Side-chain replacements in a minibinder against a LuxR family transcriptional regulator

The binder covered a largely helical surface of its target, a LuxR family transcriptional regulator, where leucine and phenylalanine side chains lay among charged and polar ones. This 93-residue minibinder met the surface mainly through its third helix, with further contacts from the second. All structures and binding effects reported here were computed, and none was measured.

Target sequence: MTKLFFNNELINTTVKKKLERKLEKYNNVKYAYAIMNKRNPADFMVISNRSKWFEFYTKNNFQYIDPIIITASHRVTPFSWDENIMINSGLKLPKIFDVAKEYDVINGHTFVLHDQYYNLTILSLMTDKDCDEDIEDKIANDKANIQMLLMLIHEKLTSFYNDLNRSSDFCKMGRNEIFTKRENEIIYWASVGKSYPEIALILGIKPTTVKHHMGKVVRKLGVTNAKHAISLAVELQLIRPDYS

Starting binder, the first working design: GPTVDDLMAMDDPRDVVLAAMRAVGAAIRRVFGAVPEPNGELFRRLARVMRSLLKLWLHVHFEDHDAPGFREKLRRKVERVFDAIENFEELAN

The predicted pose of the binder on its target:
Amino acid sequence: MTKLFFNNELINTTVKKKLERKLEKYNNVKYAYAIMNKRNPADFMVISNRSKWFEFYTKNNFQYIDPIIITASHRVTPFSWDENIMINSGLKLPKIFDVAKEYDVINGHTFVLHDQYYNLTILSLMTDKDCDEDIEDKIANDKANIQMLLMLIHEKLTSFYNDLNRSSDFCKMGRNEIFTKRENEIIYWASVGKSYPEIALILGIKPTTVKHHMGKVVRKLGVTNAKHAISLAVELQLIRPDYS
Amino acid sequence: GPTVDDLMAMDDPRDVVLAAMRAVGAAIRRVFGAVPEPNGELFRRLARVMRSLLKLWLHVHFEDHDAPGFREKLRRKVERVFDAIENFEELAN
């Protein structure tokens, strides 16, 4: 089964709105819905109401060192945590909770889903010192419902392309070899949000080689720049996630 | 092939989406069969088809089917898919 592509902005925006509606009963709870490929954790995506923080988080690849991600990788059940999770691990951790003065998180509840595509998928609900004690009780009493919410949201995120793959020749035609293997690797990591130097590091090549292949992709799609090429390739499902 | 009215006669909006998906698939096969070297014009017109199809799909799967105006919006989204298909299939002529 072909790995699905999670970077469609229209789908992600729609899923974000649905998730936020479902979480309204937890009054301003901070949340993050994240998908990380277990075979290649650089393939990492987050939907959150703290989008600036998680943009910074993703740019710095904090998923490699985040004790919450590390703990979730070895579990199938929800777990609660506080700032002591770093102390209890015995690790001298980066101060991701200390970096953002506007990100005042002291407790969290993480729900876990490992999917059939080797992704770790989590939903974390995070509270601060100003949070009403009633919110903690609501979360504790609602664990089954929140776990089901995670599963349903993940299914919604993935289902358009699954439906398309089952119902037509479209994906066969759109996946015929428009891109070379190297071009596909480069457009894939670009669509995940990696810079040319980051892609070069991932693939073991020079940034100028990355730029060269992206130029070929831009020309093949008949667009004017890399941003348009990425957007179009995502919309048309022309990118094959290739983890060898 | 099916028309907008054929799709709108279906009671279940999920069946409408499936029929629209089949119509898109047929159009893709016709155009790619007629245009051996895809170019930017083809990709641009295909993108319009896919965006229209996704908006139809999102309406069916994310909106309340009993909400006022659901079927009127459904028809408009089906119409936009079929308009996009017609535009795309012109490349096969």
């Amino acid at each position: 089964m072909t790995k699905l592509f999670f970077n469609n902005e229209l789908i992600n925006t729609t899923v974000k709105k649905k998730l936020e509606r479902k979480l309204e009963k937890y009054n301003n709870v901070k949340y993050a819905y994240a998908i990380m490929n277990k075979r290649n954790p650089a393939d990492f995506m987050v939907i959150s109401n703290r989008s600036k923080w998680f943009e910074f988080y993703t740019k710095n690849n904090f998923q490699y060192i985040d004790p919450i991600i590390i703990t979730a990788s070895h579990r199938v059940t929800p777990f609660s945590w506080d700032e002591n999770i770093m102390i209890n691990s015995g690790l001298k951790l980066p101060k991701i909770f200390d970096v953002a003065k506007e990100y005042d998180v002291i407790n969290g509840h993480t729900f876990v889903l490992h999917d059939q595509y080797y992704n770790l998928t989590i939903l974390s609900l995070m509270t601060d010192k100003d949070c009403d004690e009633d919110i903690e009780d609501k979360i504790a009493n609602d664990k089954a419902n929140i776990q089901m919410l995670l599963m349903l949201i993940h299914e919604k995120l993935t289902s358009f392309y699954n439906d398309l793959n089952r119902s037509s020749d479209f994906c066969k035609m759109g996946r015929n070899e428009i891109f070379t293997k190297r071009e596909n690797e480069i457009i894939y990591w670009a669509s995940v949000g990696k810079s040319y130097p980051e892609i070069a590091l991932i693939l073991g090549i020079k940034p100028t080689t990355v730029k060269h292949h992206m130029g070929k992709v831009v020309r093949k799609l008949g667009v004017t720049n890399a941003k348009h090429a990425i957007s179009l390739a995502v919309e048309l499902q022309l990118i094959r996630p290739d983890y060898s | 092939g099916p028309t907008v009215d054929d799709l709108m006669a279906m009671d279940d909006p999920r069946d409408v989406v499936l029929a629209a998906m089949r119509a898109v698939g047929a159009a893709i096969r016709r155009v790619f069969g007629a245009v051996p070297e895809p170019n930017g014009e083809l990709f641009r017109r295909l993108a319009r088809v896919m965006r229209s199809l996704l908006k139809l799909w999102l309406h069916v799967h994310f909106e309340d089917h009993d909400a006022p105006g659901f079927r009127e919006k459904l028809r408009r989204k089906v119409e936009r898919v079929f308009d996009a298909i017609e535009n795309f299939e012109e490349l096969a002529n």

Design 1. Lysine was put in place of Met50, a third-helix residue that packed against the target's Leu164, Phe170 and Leu236. The predicted effect on binding was a large loss. No reliable bound arrangement emerged, possibly because this hydrophobic patch offered nothing to offset a charge.

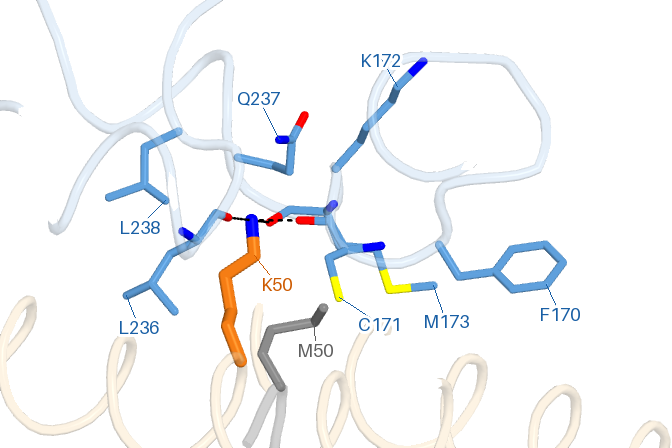
Lysine (orange) in place of Met50 (gray), with target residues (blue) including Phe170, Cys171 and Leu236. Only one of the repeated predictions is pictured each time, with dashes for its possible hydrogen bonds; the text goes by what most predictions agree on, which may be fewer bonds.

Design 2. Lysine was put in place of Leu58, which lay farther along the same helix against the target's Leu10 and Thr14. Bearing this replacement, the binder was predicted to bind much less strongly. Its position on the target was uncertain, and a charged group probably suited this nonpolar contact poorly.

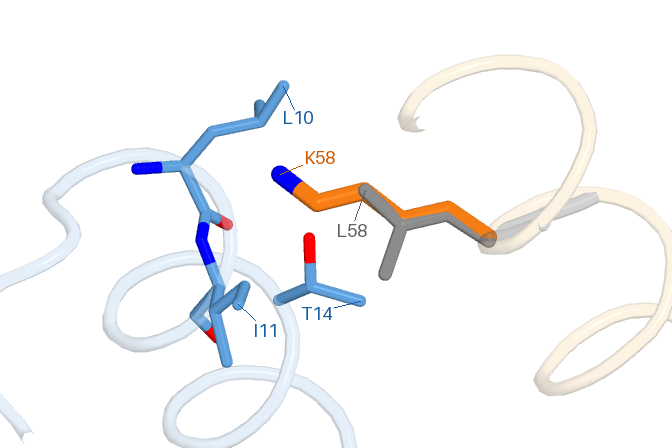
Lysine in place of Leu58, overlaid on the earlier complex, with target Leu10, Ile11 and Thr14.

Design 3. Leucine was put in place of Phe62, which sat at the end of the third helix among the target's Thr14, Val15, Lys18 and Lys156. When it was introduced, predicted binding was greatly weakened. The complex could not be modeled with confidence, but the smaller side chain may have covered too little of this site.

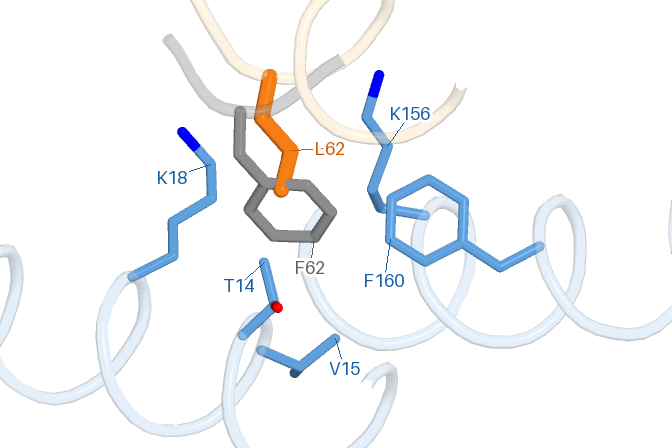
Leucine in place of Phe62, with target Thr14, Val15, Lys18, Lys156 and Phe160.

Design 4. Arginine was put in place of Ala47, a third-helix residue that only grazed the target's Leu232, Glu235 and Leu236. The modeled complex suggested tighter binding, and the variant became the working design. Arg47 packed against Leu232 and Glu235 and formed a salt bridge with the latter. Elsewhere, the binder's Phe32 reached target Ile178, and its Arg51 reached target Leu10. Arginine's long stem and positive tip probably suited a site that paired a leucine with an acid.

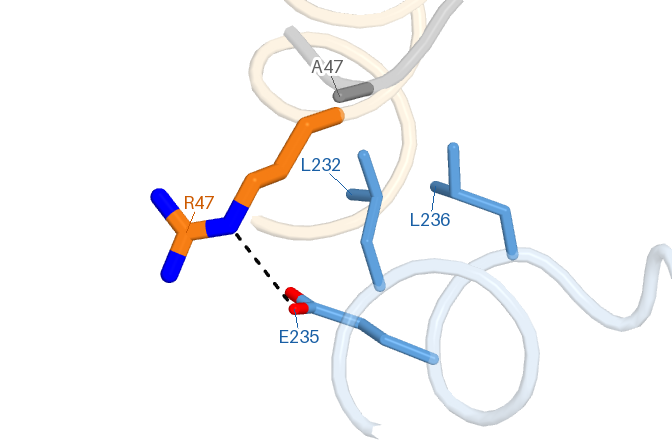
Arginine in place of Ala47, with target Leu232, Glu235 and Leu236.

Design 5. Lysine in place of Met50, the residue resting on the target's Leu164, Phe170 and Leu236, was now tested alongside Arg47. The computed outcome was a loss of binding. Lys50 still touched Leu236 and hydrogen-bonded to its backbone, but left Leu164 and Phe170. The binder's Met21 also lost contacts, while its Trp57, Leu58 and Phe62 gained some. The hydrogen bond apparently did not repay the loss of methionine's hydrophobic packing.

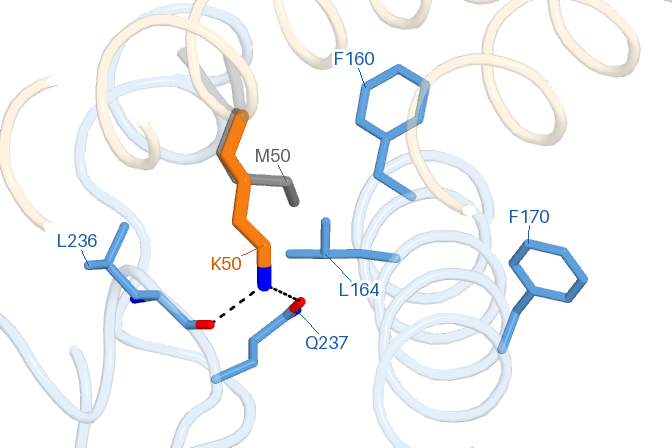
Lysine in place of Met50, with target Phe160, Leu164, Phe170 and Leu236.

Design 6. Lysine was put in place of Glu90, a fourth-helix residue with no lasting contact with the target. With this charge reversal, the binder was expected to bind far less strongly. Lys90 also made no persistent contact, and the binder's Phe32 separated from target Ile178. The contacts did not explain so large an effect.

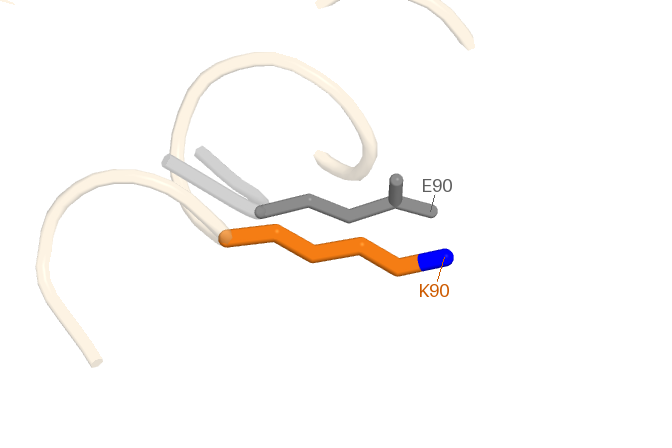
Lysine in place of Glu90, with no target residue near enough to be drawn.

Design 7. Leucine in place of Phe62, which touched the target's Thr14, Val15, Lys18 and Lys156, was next combined with Arg47. On its introduction into the working design, predicted binding was weakened. Leu62 kept Thr14 and Lys156 and made a backbone hydrogen bond to Lys18, but lost Val15. The binder's Phe32 and Arg51 also gave up their recently gained packing. Leucine seemed to fill the site less completely than the aromatic ring.

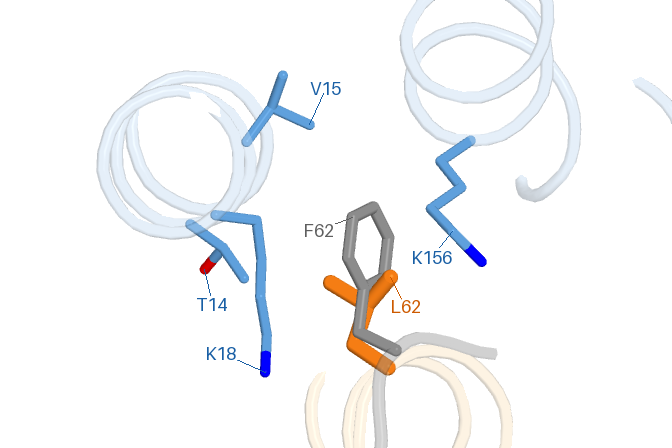
Leucine in place of Phe62, with target Thr14, Val15, Lys18 and Lys156.

Design 8. Leucine was put in place of Ile28, which packed from the second helix against the target's Phe170 and Met173. The model suggested essentially unchanged binding, and Ile28 was retained. Leu28 touched Phe170 but not Met173, so the exchange of similar hydrophobic side chains appeared to cost little here.

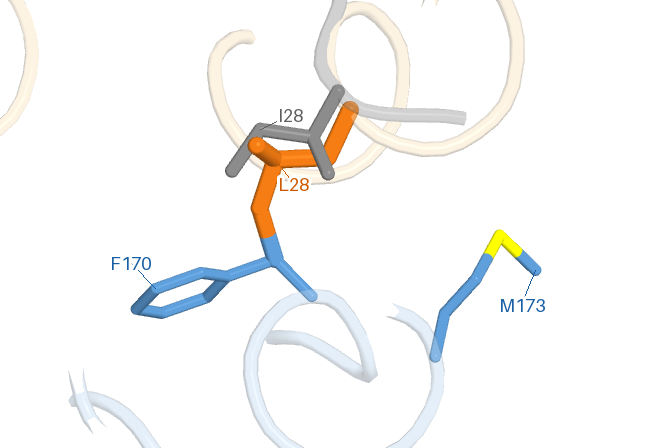
Leucine in place of Ile28, with target Phe170 and Met173.

Design 9. Tryptophan was put in place of Asn39, a loop residue that just brushed the target's Lys220. The prediction for binding was a large loss. No dependable complex was obtained, leaving the cause open, although a bulky ring may have been hard to accommodate in this loop.

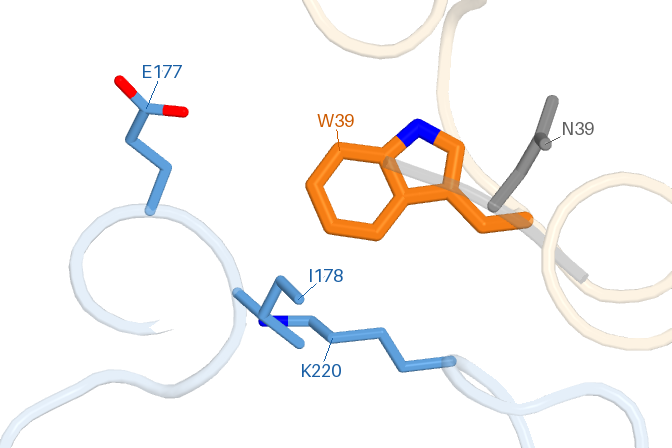
Tryptophan in place of Asn39, with target Glu177, Ile178 and Lys220.

Design 10. Phenylalanine was put in place of Leu54, which packed from the middle of the third helix against the target's Leu10, Ile11 and Phe160. Carrying it, the binder had much lower predicted affinity. Phe54 kept Leu10 but exchanged Ile11 and Phe160 for Leu164, from which the binder's Met21 and Met50 withdrew. The ring probably did not fit the space leucine had occupied and disturbed its neighbors.

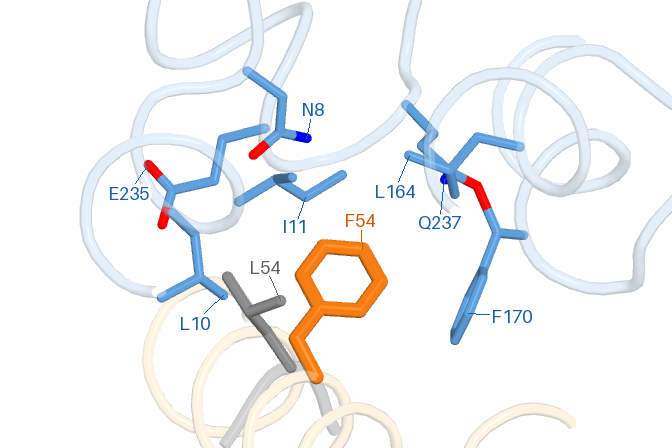
Phenylalanine in place of Leu54, with target residues including Leu10, Ile11, Leu164 and Phe170.

Design 11. Tyrosine was put in place of the same Leu54, against the target's Leu10, Ile11 and Phe160. When this replacement was made, computed binding was weakened. Tyr54 packed against Leu10, Leu164 and Glu235 and hydrogen-bonded to target Gln237 and the Glu235 backbone. Those bonds may have made it less costly than phenylalanine, but both rings gave up Ile11 and Phe160.

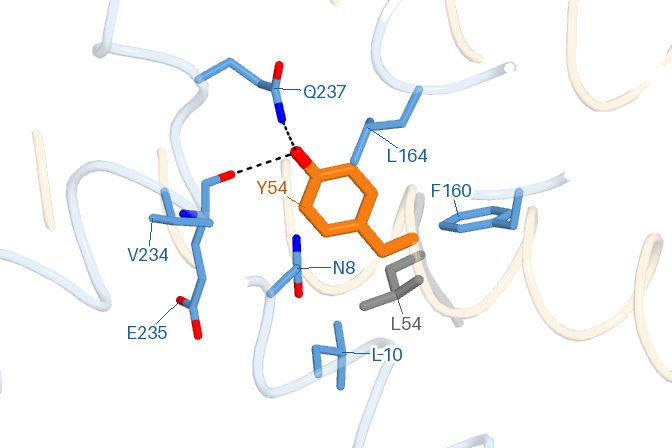
Tyrosine in place of Leu54, with target residues including Leu10, Phe160, Glu235 and Gln237.

Design 12. Tyrosine was put in place of Arg51, a third-helix residue that touched the target's Leu10 and formed a salt bridge with its Glu235. Modeling pointed to much looser binding. The binder could not be placed reliably, plausibly because a neutral ring could not supply the charge pairing.

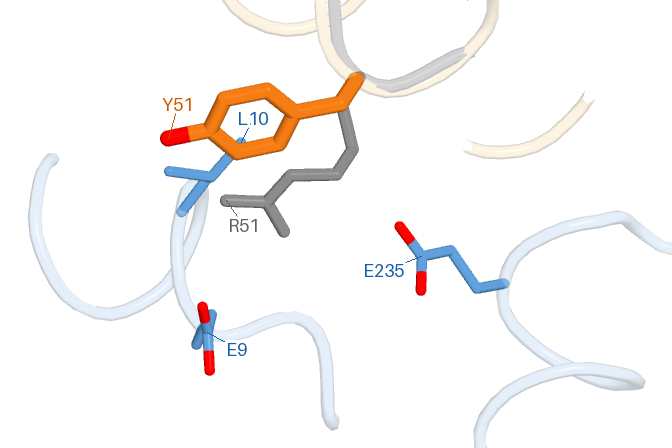
Tyrosine in place of Arg51, overlaid on the earlier complex, with target Glu9, Leu10 and Glu235.

Design 13. Isoleucine was put in place of Phe62, whose ring met the target's Thr14, Val15, Lys18 and Lys156. The predicted result was a loss of binding. Ile62 touched Thr14, Lys18 and target Phe160 but not Val15 or Lys156, and the binder's Met21 shifted onto target Phe170. As with leucine, hydrophobicity without the ring's size and shape seemed insufficient.

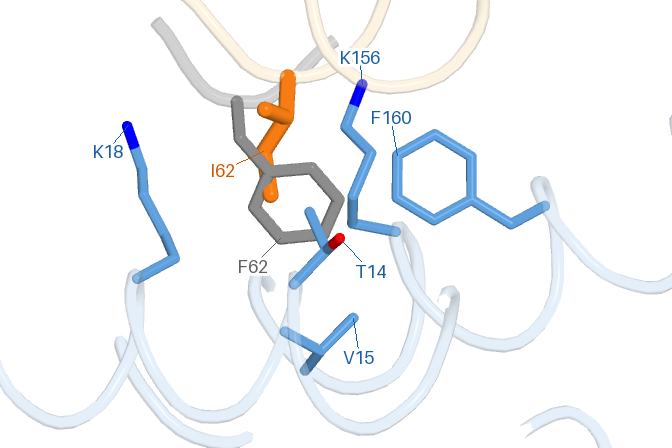
Isoleucine in place of Phe62, with target Thr14, Val15, Lys18, Lys156 and Phe160.

Design 14. Arginine was put in place of Trp57, a third-helix residue that packed against the target's Ser159 and Phe160 and hydrogen-bonded to its Asp163. With this replacement, the binder was predicted to bind far more strongly, and the variant became the working design. Arg57 lay against Phe160 and Leu164 and hydrogen-bonded to target Ser167 and the Asp163 backbone. The binder's Leu54 gained Leu164, its Leu58 gained Phe160 and its Arg29 reached target Met173, while its Met21 lost contacts. A flexible stem ending in hydrogen-bond donors probably matched this mixed surface better than the rigid indole.

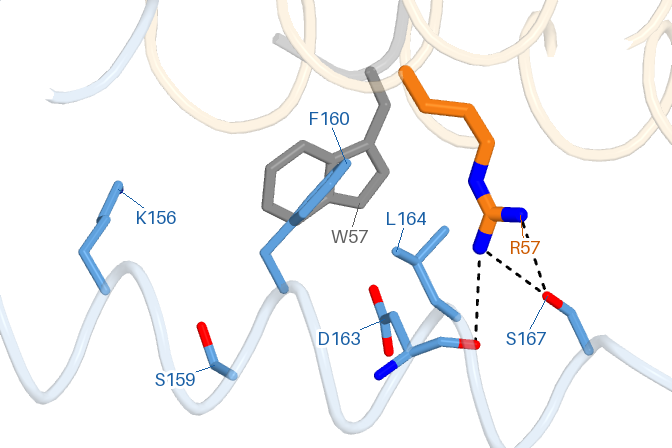
Arginine in place of Trp57, with target residues including Phe160, Asp163, Leu164 and Ser167.

Design 15. Tyrosine was put in place of Arg57, which packed on the target's Phe160 and Leu164 and bonded to its Asp163 backbone and Ser167. When it entered the working design, predicted binding was weakened. Tyr57 preserved the packing but not the hydrogen bonds, and the binder's Leu54 lost Leu164. This suggested that arginine's polar tip contributed to its advantage.

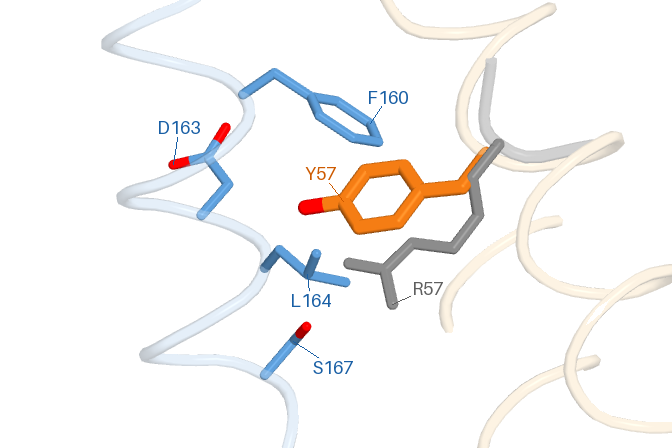
Tyrosine in place of Arg57, with target Phe160, Asp163, Leu164 and Ser167.

Design 16. Serine was put in place of Arg57, which spanned the target's Phe160, Asp163, Leu164 and Ser167. The modeled complex indicated much looser binding. Ser57 touched only Phe160, and the binder's His61 moved from target Lys156 to Asp163. Serine was probably too short to provide either the hydrogen bonds or the full packing, consistent with a greater loss than tyrosine's.

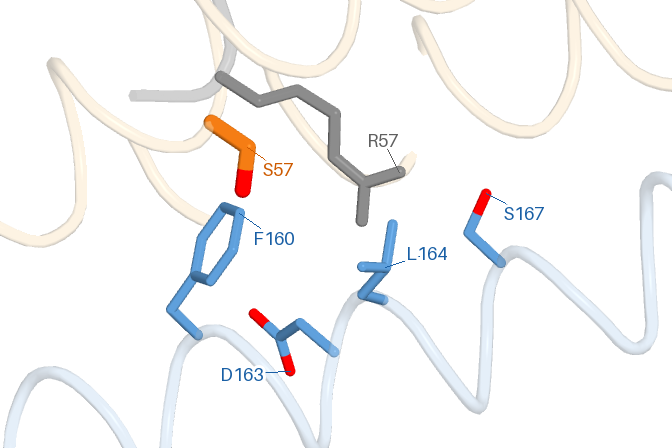
Serine in place of Arg57, with target Phe160, Asp163, Leu164 and Ser167.

Design 17. Aspartate was put in place of Phe62, which by then packed against the target's Thr14, Val15, Lys156, Leu157 and Phe160. The computed effect on binding was a large loss. Asp62 held no stable contact, and the binder sat differently on the target. A short, charged side chain was probably unsuited to this largely nonpolar site, despite the nearby lysine.

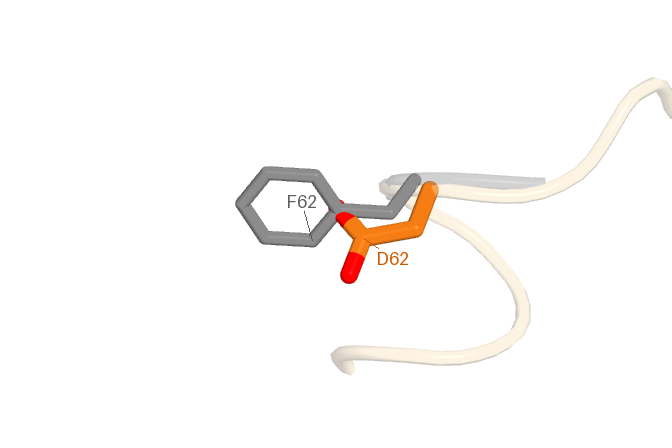
Aspartate in place of Phe62, with the earlier binder overlaid on the new arrangement and no target residue near enough to be drawn.

Design 18. Asparagine was put in place of Arg47, which packed against the target's Leu232, Glu235 and Leu236 and was salt-bridged to Glu235. Bearing asparagine, the binder was predicted to bind less strongly. Asn47 kept both leucines but lost Glu235, and the binder's Arg51 lost a salt bridge to target Glu9. Like the original alanine, asparagine lacked the reach and charge that probably favored arginine.

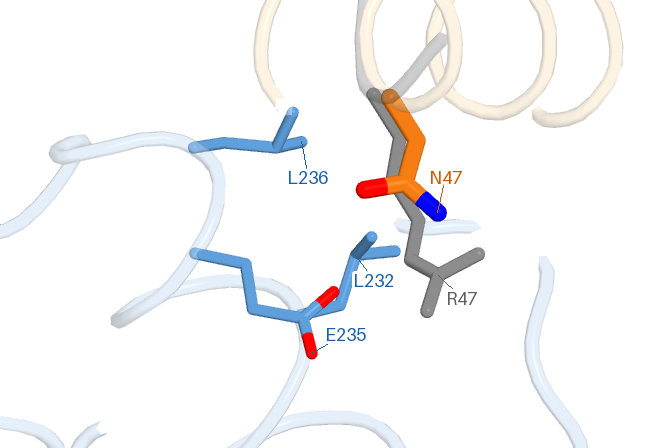
Asparagine in place of Arg47, with target Leu232, Glu235 and Leu236.

Design 14 was the best overall, carrying arginine in place of both Ala47 and Trp57. It was predicted to bind far more strongly than the starting binder, and its interface was modeled with confidence.

Final sequence: GPTVDDLMAMDDPRDVVLAAMRAVGAAIRRVFGAVPEPNGELFRRLRRVMRSLLKLRLHVHFEDHDAPGFREKLRRKVERVFDAIENFEELAN

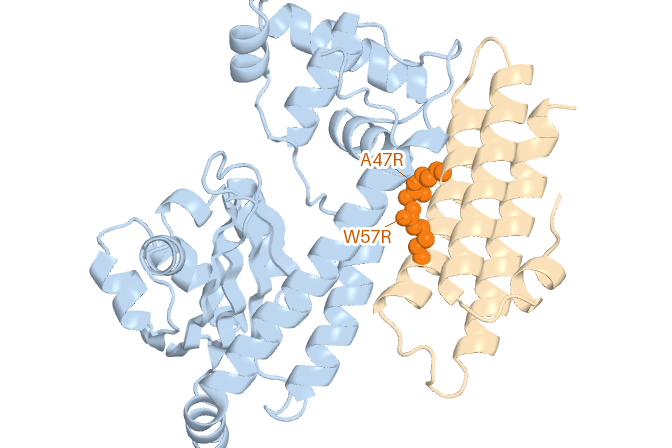
The whole final complex, with the target in pale blue, the binder in pale orange and the replaced side chains as orange spheres.

For this target, the predictions favored a hydrophobic face on the binder's third helix, bordered by arginines. The binder's Met50 covered target Leu236, its Leu54 and Leu58 covered the patch around target Leu10, Ile11 and Phe160, and its Phe62 filled the site by target Thr14, Val15 and Leu157. Arginine was preferred at binder positions 47 and 51, paired with target Glu235 and, for 51, also Glu9. It was likewise preferred at 57, where it combined packing with hydrogen bonds to target Ser167 and the Asp163 backbone. The binder's Phe43, Leu46 and His61 also made contacts but were not varied, and position 28 accepted isoleucine or leucine.

The predictions argued against lysine at binder positions 50 and 58, aromatic rings at 54, smaller or acidic side chains at 62, and the neutral residues tested at 47, 51 and 57. They also disfavored tryptophan at 39 and lysine at 90, although both positions had little or no contact with the target.